The target was the bacterial ribonuclease VapC.

Target sequence: MIIVDSGFWFGLFDRKDSNHQVCKAFLAQCREPLITTFPVLTEALHLLMRRENVRLAFDFLTLLQTLQHQGNFSTFPLTDGHLSRLTNLMVQYADLPMDLADASLVLLAEELGHGRIVSTDKRDFHTYRWKNHQPFTNLLEQIL

Starting minibinder sequence: MSEEERKRRREAAELKKEVLRRAKKKGLDEDDPRVALLLILVRLSANGMIPSSVVEKIIKINLS

The predicted pose of the binder on its target:
């Protein structure tokens, strides 16, 4: 499964975004299920609704449901038990700062046991570590 | 490339032609959001992420 951030979804659907071409190129070769979190979806939807009209947000949701129905998209649920770890992560990375969406993806990497991610945020995911020491591997950087 | 992958790519090429044909009939180009979504779905069908039959149904619903 490949972890996906909000910037990938936004870059895919916004033609004017500087990452549009690389997001399309990744999608053209993607052969694995995608996974994310609801904080990421909230951020992606917010960004799409601000830049365009609500139609892009509905198209994004249609894509997610189509992939989900085929077993190729899922979300990792955040629960009450995760709040302590999310808090510690956001405190640890306060200088960036880390938001909830980013913290949720570090937590997701810890749950999956790997850091394979597609992210348009090259700086932050080079800095973050899962299980305190494990690096992320940004698959979007391997396209170019 | 496997025979299965080659078949999927042929089917995706036919689906792309169908999207563009229906779009032209409605006066839409590739930049129209309705067309852009369908082209994304076609790419995913080439990769085996979505069956071509599912994408074909969505094309017919959205560009009838």
């Amino acid at each position: 499964m490949i972890i996906v951030d909000s910037g990938f979804w936004f870059g895919l659907f916004d033609r004017k975004d500087s990452n549009h071409q690389v997001c399309k190129a990744f999608l053209a070769q993607c052969r694995e299920p995608l996974i994310t979190t609801f904080p990421v979806l909230t951020e992606a939807l917010h960004l799409l609704m601000r830049r365009e009209n609500v139609r892009l947000a509905f198209d994004f949701l249609t894509l997610l449901q189509t992939l989900q129905h085929q077993g190729n998209f899922s979300t990792f649920p955040l629960t009450d038990g995760h709040l302590s770890r999310l808090t510690n992560l956001m405190v640890q990375y306060a200088d960036l700062p880390m938001d909830l969406a980013d913290a949720s993806l570090v937590l997701l990497a810890e749950e999956l046991g790997h850091g394979r991610i597609v992210s348009t945020d090259k700086r932050d995911f080079h800095t973050y570590r899962w299980k305190n020491h494990q690096p992320f591997t940004n698959l979007l950087e391997q396209i170019l | 490339m496997s025979e299965e992958e080659r078949k999927r790519r042929r089917e995706a090429a036919e689906l792309k032609k169908e999207v563009l044909r229906r779009a032209k009939k409605k006066g839409l180009d590739e930049d129209d959001p309705r067309v852009a979504l369908l082209l994304i779905l076609v790419r995913l069908s080439a990769n085996g992420m979505i069956p071509s039959s599912v994408v074909e149904k969505i094309i017919k619903i959205n560009l009838s």

Every structure and every effect on binding described here was computed by a predictive model, not measured.

The first variant carried Leu44→Phe in the binder's second helix, and it came out ahead in the prediction. Leucine had rested against the target's Leu27 and Leu67; phenylalanine kept both and also reached Leu12 and Leu63. The larger ring probably filled this leucine-lined patch more completely. This variant became the reference, the design on which further substitutions were made.

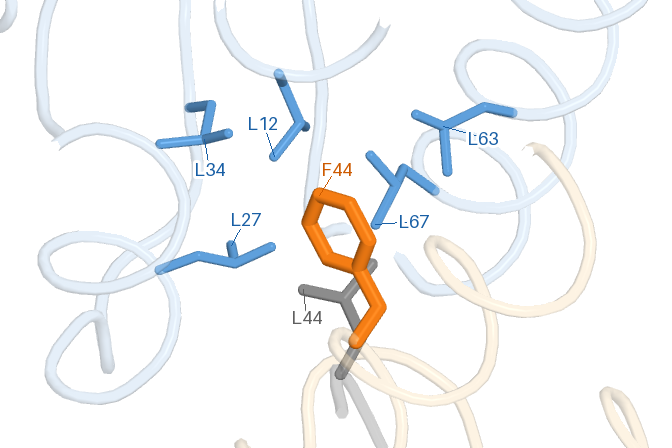
Leu44→Phe, with the old side chain in gray, the new one in orange, and target residues Leu12, Leu27, Leu34, Leu63 and Leu67 in blue. In every panel, a dashed line is a polar contact in that particular model; the text goes by what most predictions agree on, which may be fewer bonds.

Met49→Ser, in the loop after that helix, ranked far lower than the reference. Methionine had lain against the target's Leu34, Leu67 and Asn72, with its backbone hydrogen-bonded to Asn72. Serine left no reliably predicted complex, perhaps because a short polar group could not cover the same nonpolar surface.

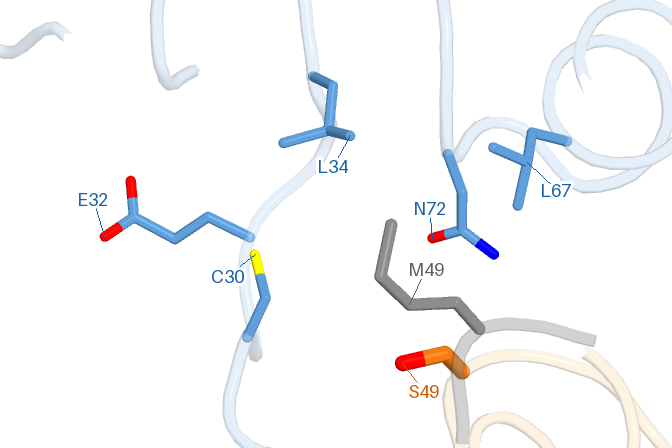
Met49→Ser beside the target's Leu34, Leu67 and Asn72.

Met49→Thr also fell far behind, and the binder could not be placed with confidence. Threonine's extra methyl group was apparently no replacement for methionine's reach toward the target's leucines.

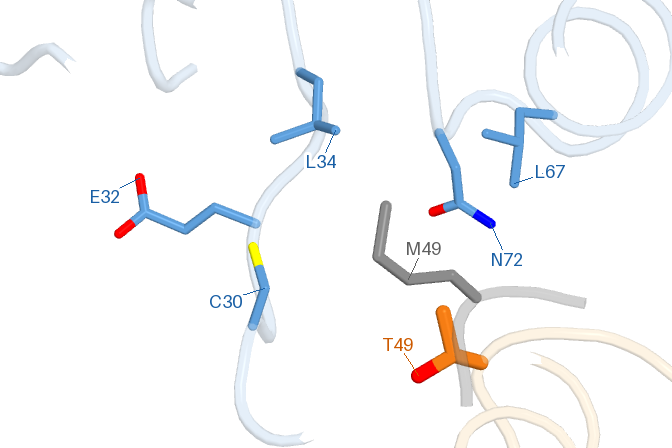
Met49→Thr beside the target's Leu34, Leu67 and Asn72.

One position along the loop, Ile50→Leu ranked worse than the reference. Both side chains touched the target's Thr66 and Leu67, so the contacts did not explain the difference. Moving the branch away from the backbone may have altered the loop's preferred shape.

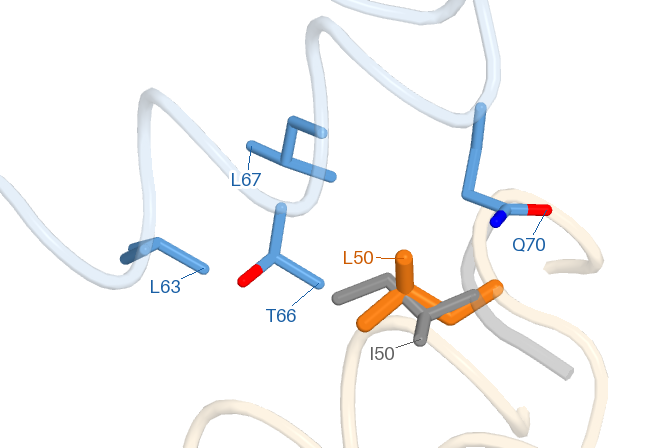
Ile50→Leu near the target's Thr66, Leu67 and Gln70.

Back in the second helix, Phe44→Ile was far inferior by the score. The ring had spanned the target's Leu12, Leu27, Leu63 and Leu67, whereas isoleucine yielded no dependable arrangement. Being hydrophobic seemed insufficient here without the size and shape to match.

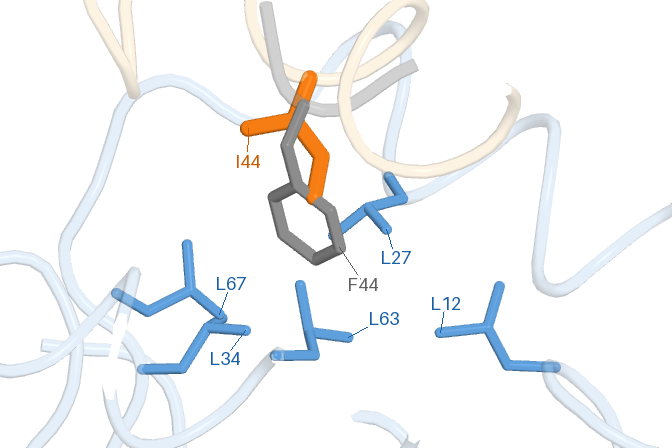
Phe44→Ile among the target's Leu12, Leu27, Leu63 and Leu67.

With Met49→Gly, the design ranked far worse and had no trustworthy placement. Glycine could in principle have kept the backbone hydrogen bond to the target's Asn72, but it removed the side chain that met Leu34 and Leu67 and probably loosened the loop.

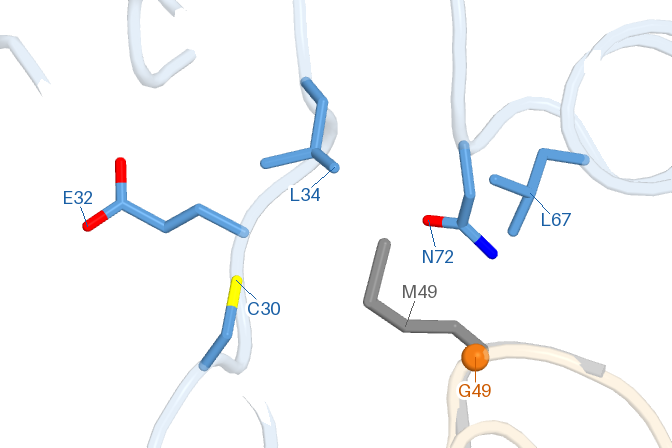
Met49→Gly, laid onto the reference pose, near the target's Leu34, Leu67 and Asn72.

Pro33→Gly, at the start of the binder's second helix, ranked higher. Proline had leaned on the target's Arg55, while glycine only grazed Asp59. Elsewhere, binder Leu37 gained contact with target Thr62, and binder Met49 with target Cys30. Removing the rigid ring may have let the helix settle more comfortably. Gly33 joined Phe44 in the reference.

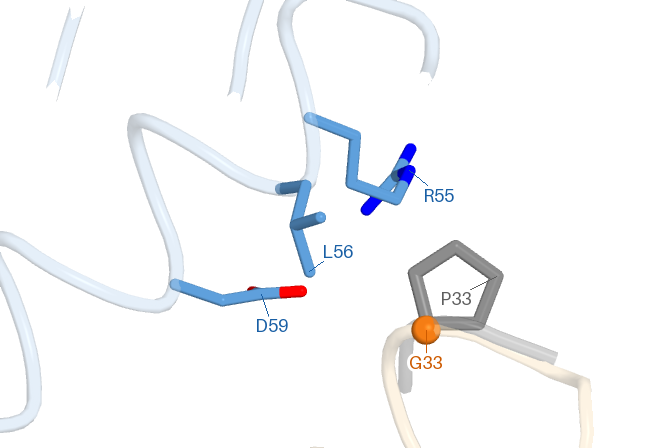
Pro33→Gly beside the target's Arg55, Leu56 and Asp59.

At the other end of that helix, Asn47→His came out far behind. Asparagine had donated a hydrogen bond to the backbone of the target's Leu27; with histidine, no convincing complex emerged. The bulkier ring plausibly could not meet that backbone at the distance and angle available to the small amide.

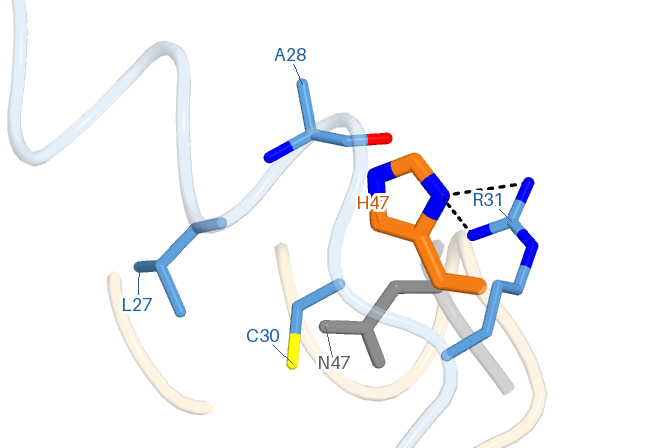
Asn47→His near the target's Leu27, Ala28, Cys30 and Arg31.

Met49→Leu ranked about level with the reference. Leucine gave up contacts with the target's Cys30, Leu34 and Leu67 and touched Glu32 instead, while preserving both the packing and the backbone hydrogen bond at Asn72. This suggested that a sizeable nonpolar side chain mattered more than its exact partners. The reference kept methionine.

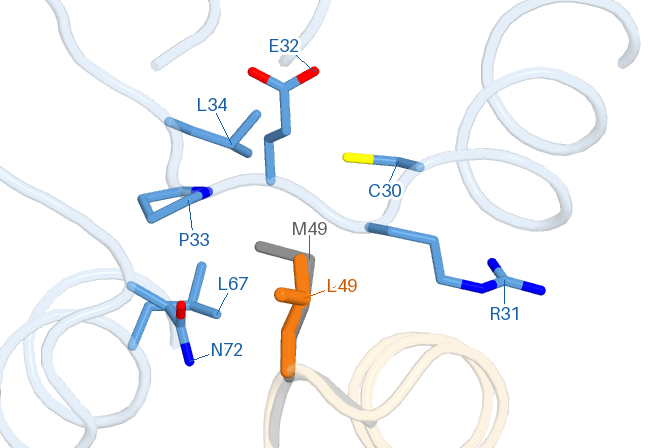
Met49→Leu with the target's Cys30, Glu32, Leu34, Leu67 and Asn72.

Met49→Asn ranked far lower, and methionine's fit against the target's Cys30, Leu34, Leu67 and Asn72 gave way to an uncertain placement. Because asparagine was close in size to the tolerated leucine, its polarity was the likelier problem.

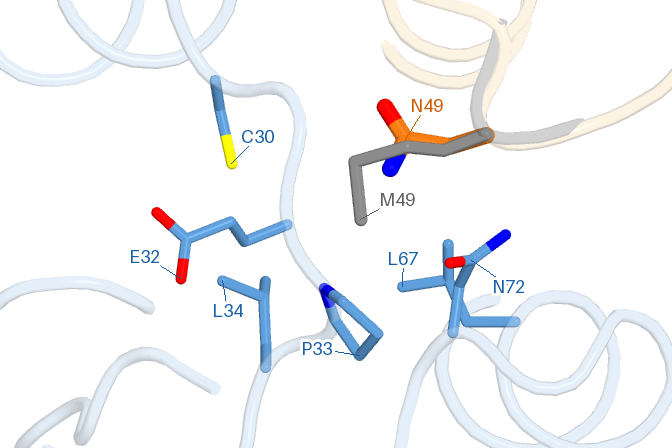
Met49→Asn, laid onto the reference pose, near the target's Cys30, Leu34, Leu67 and Asn72.

In the middle of the second helix, Ile40→Tyr left the ranking essentially unchanged. Isoleucine had sat against the target's Leu12, Phe13 and Leu63. With tyrosine, the binder docked differently: the ring met the target's Leu27, Cys30, Leu67 and Asn72, and the residue hydrogen-bonded to the backbone of Glu32 and Asn72. A similar rank thus concealed a different interface, and the substitution was not kept.

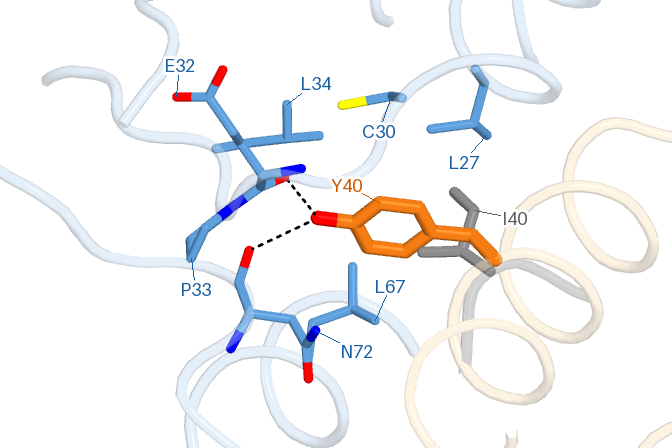
Ile40→Tyr, with the old binder laid onto the new pose, near the target's Leu27, Cys30, Glu32, Leu67 and Asn72.

Phe44→Gln proved far inferior by the score and produced no reliable docking. Phenylalanine had been nestled among the target's Leu27, Leu63 and Leu67, whose side chains presumably offered a polar amide nothing in return for shedding its water.

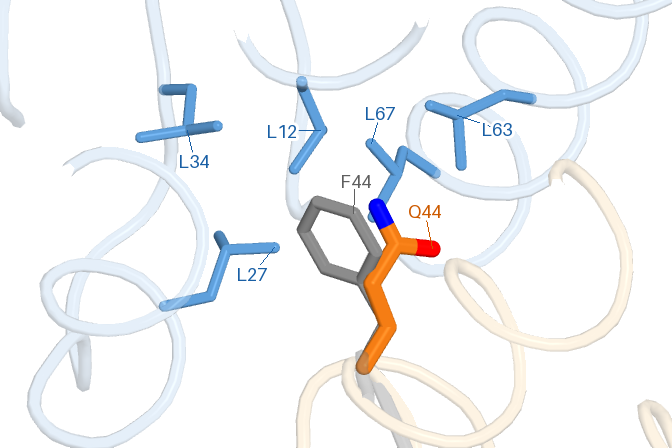
Phe44→Gln, laid onto the reference pose, among the target's Leu27, Leu63 and Leu67.

The loop substitution Ile50→Val ranked better. Where isoleucine had touched the target's Thr66 and Leu67, valine touched Gln70. Binder Leu41 now reached target Leu63, binder Ile58 reached target Thr66, and binder Arg34 formed a backbone hydrogen bond to target Asp59. Trimming the side chain while keeping its branch near the backbone may have let the neighboring helices approach more closely. Val50 entered the reference.

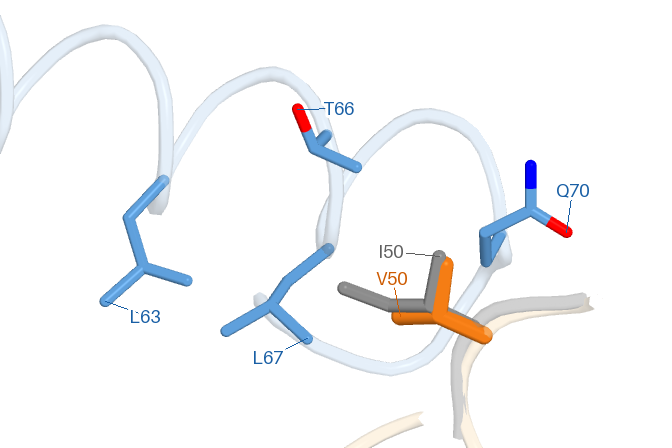
Ile50→Val near the target's Leu63, Thr66, Leu67 and Gln70.

The same trimming in the second helix, Ile40→Val, came out behind. Valine still met the target's Leu12, Phe13 and Leu63, though perhaps less snugly. Among other shifts, the target's Cys30 lost its hydrogen bond from binder Asn47 and its contact with binder Met49, which may have contributed.

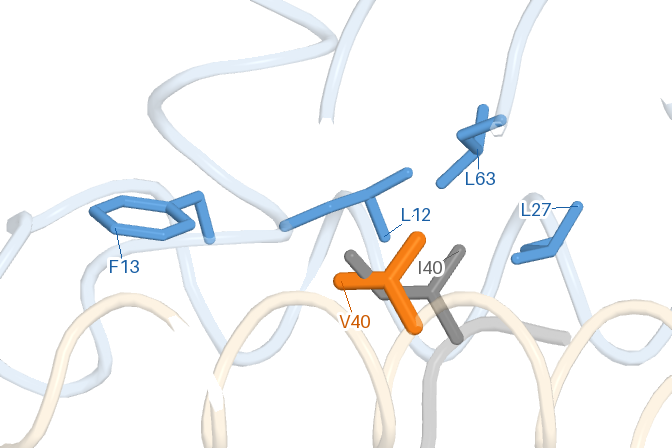
Ile40→Val against the target's Leu12, Phe13 and Leu63.

Ile40→Tyr, tried again with Val50 present, ranked lower than the reference. The binder once more adopted a different pose, with tyrosine leaving the target's Leu12, Phe13 and Leu63 for much the same site as before, now including Leu34. The contacts did not show why it fared worse, although it now faced a higher-ranking reference.

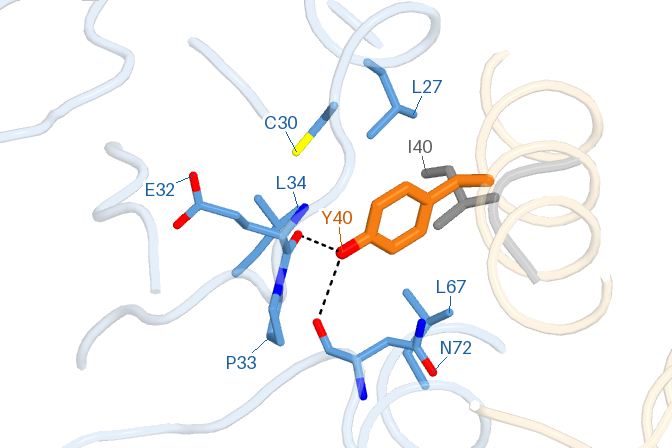
Ile40→Tyr, with the old binder laid onto the new pose, near the target's Leu27, Glu32, Leu34, Leu67 and Asn72.

Phe44→Val fell far behind in the prediction. Valine still touched the target's Leu27 and Leu67 but no longer reached Leu34 or Leu63, consistent with a hydrophobic pocket left underfilled.

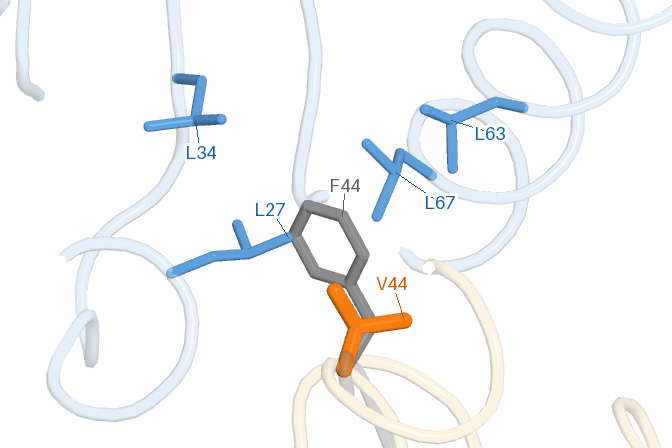
Phe44→Val among the target's Leu27, Leu34, Leu63 and Leu67.

In the binder's third helix, Asn62→Lys ranked higher. Asparagine had made no consistent contact with the target, whereas the longer, positively charged lysine formed a salt bridge with the target's Asp59. That charge pairing probably accounted for the gain, and the substitution was kept.

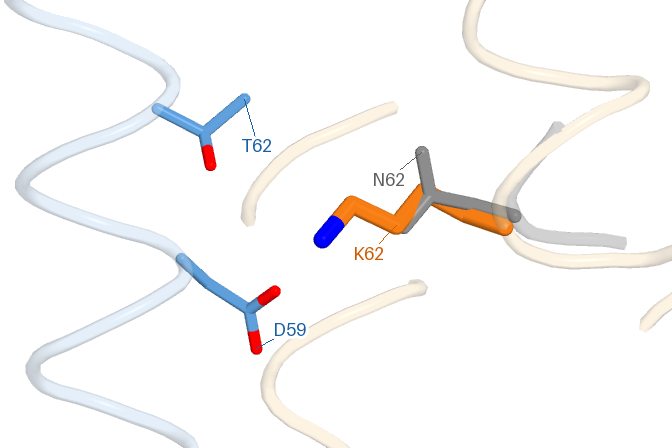
Asn62→Lys beside the target's Asp59 and Thr62.

The best design overall combined Leu44→Phe, Pro33→Gly, Ile50→Val and Asn62→Lys. It ranked far better than the starting design, and its interface was predicted with confidence.

Final sequence: MSEEERKRRREAAELKKEVLRRAKKKGLDEDDGRVALLLILVRFSANGMVPSSVVEKIIKIKLS

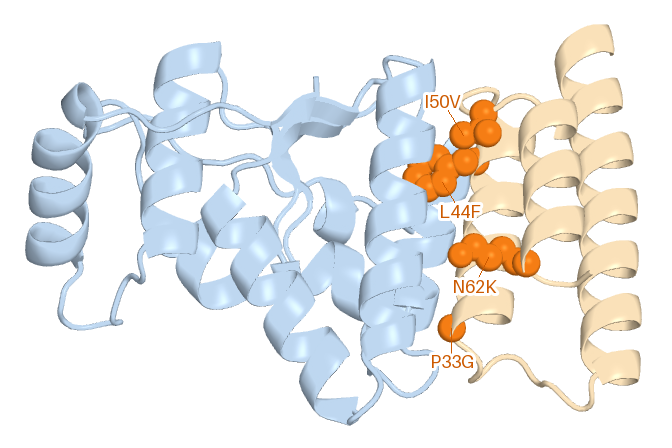
The whole final complex, with the target in pale blue, the binder in pale orange, and side chains that differ from the start as orange spheres.

Against this face of VapC, the predictions favored a closely fitted hydrophobic center. Binder position 44 did best with a large aromatic ring among the target's Leu27, Leu34, Leu63 and Leu67, and position 40 with isoleucine against Leu12, Phe13 and Leu63. In the binder's loop, they favored methionine or leucine at 49, with a backbone hydrogen bond to the target's Asn72, and a compact valine at 50. Around that center, they favored glycine at 33, asparagine at 47 to hydrogen-bond with the target's backbone, and lysine at 62 to pair with the target's Asp59.

For predicted binding, the choices to avoid most were isoleucine, valine or a polar amide at binder position 44, small or polar residues at 49, and histidine at 47. Leucine at 50 and valine at 40 carried smaller penalties, while tyrosine at 40 moved the binder into another pose without any predicted benefit.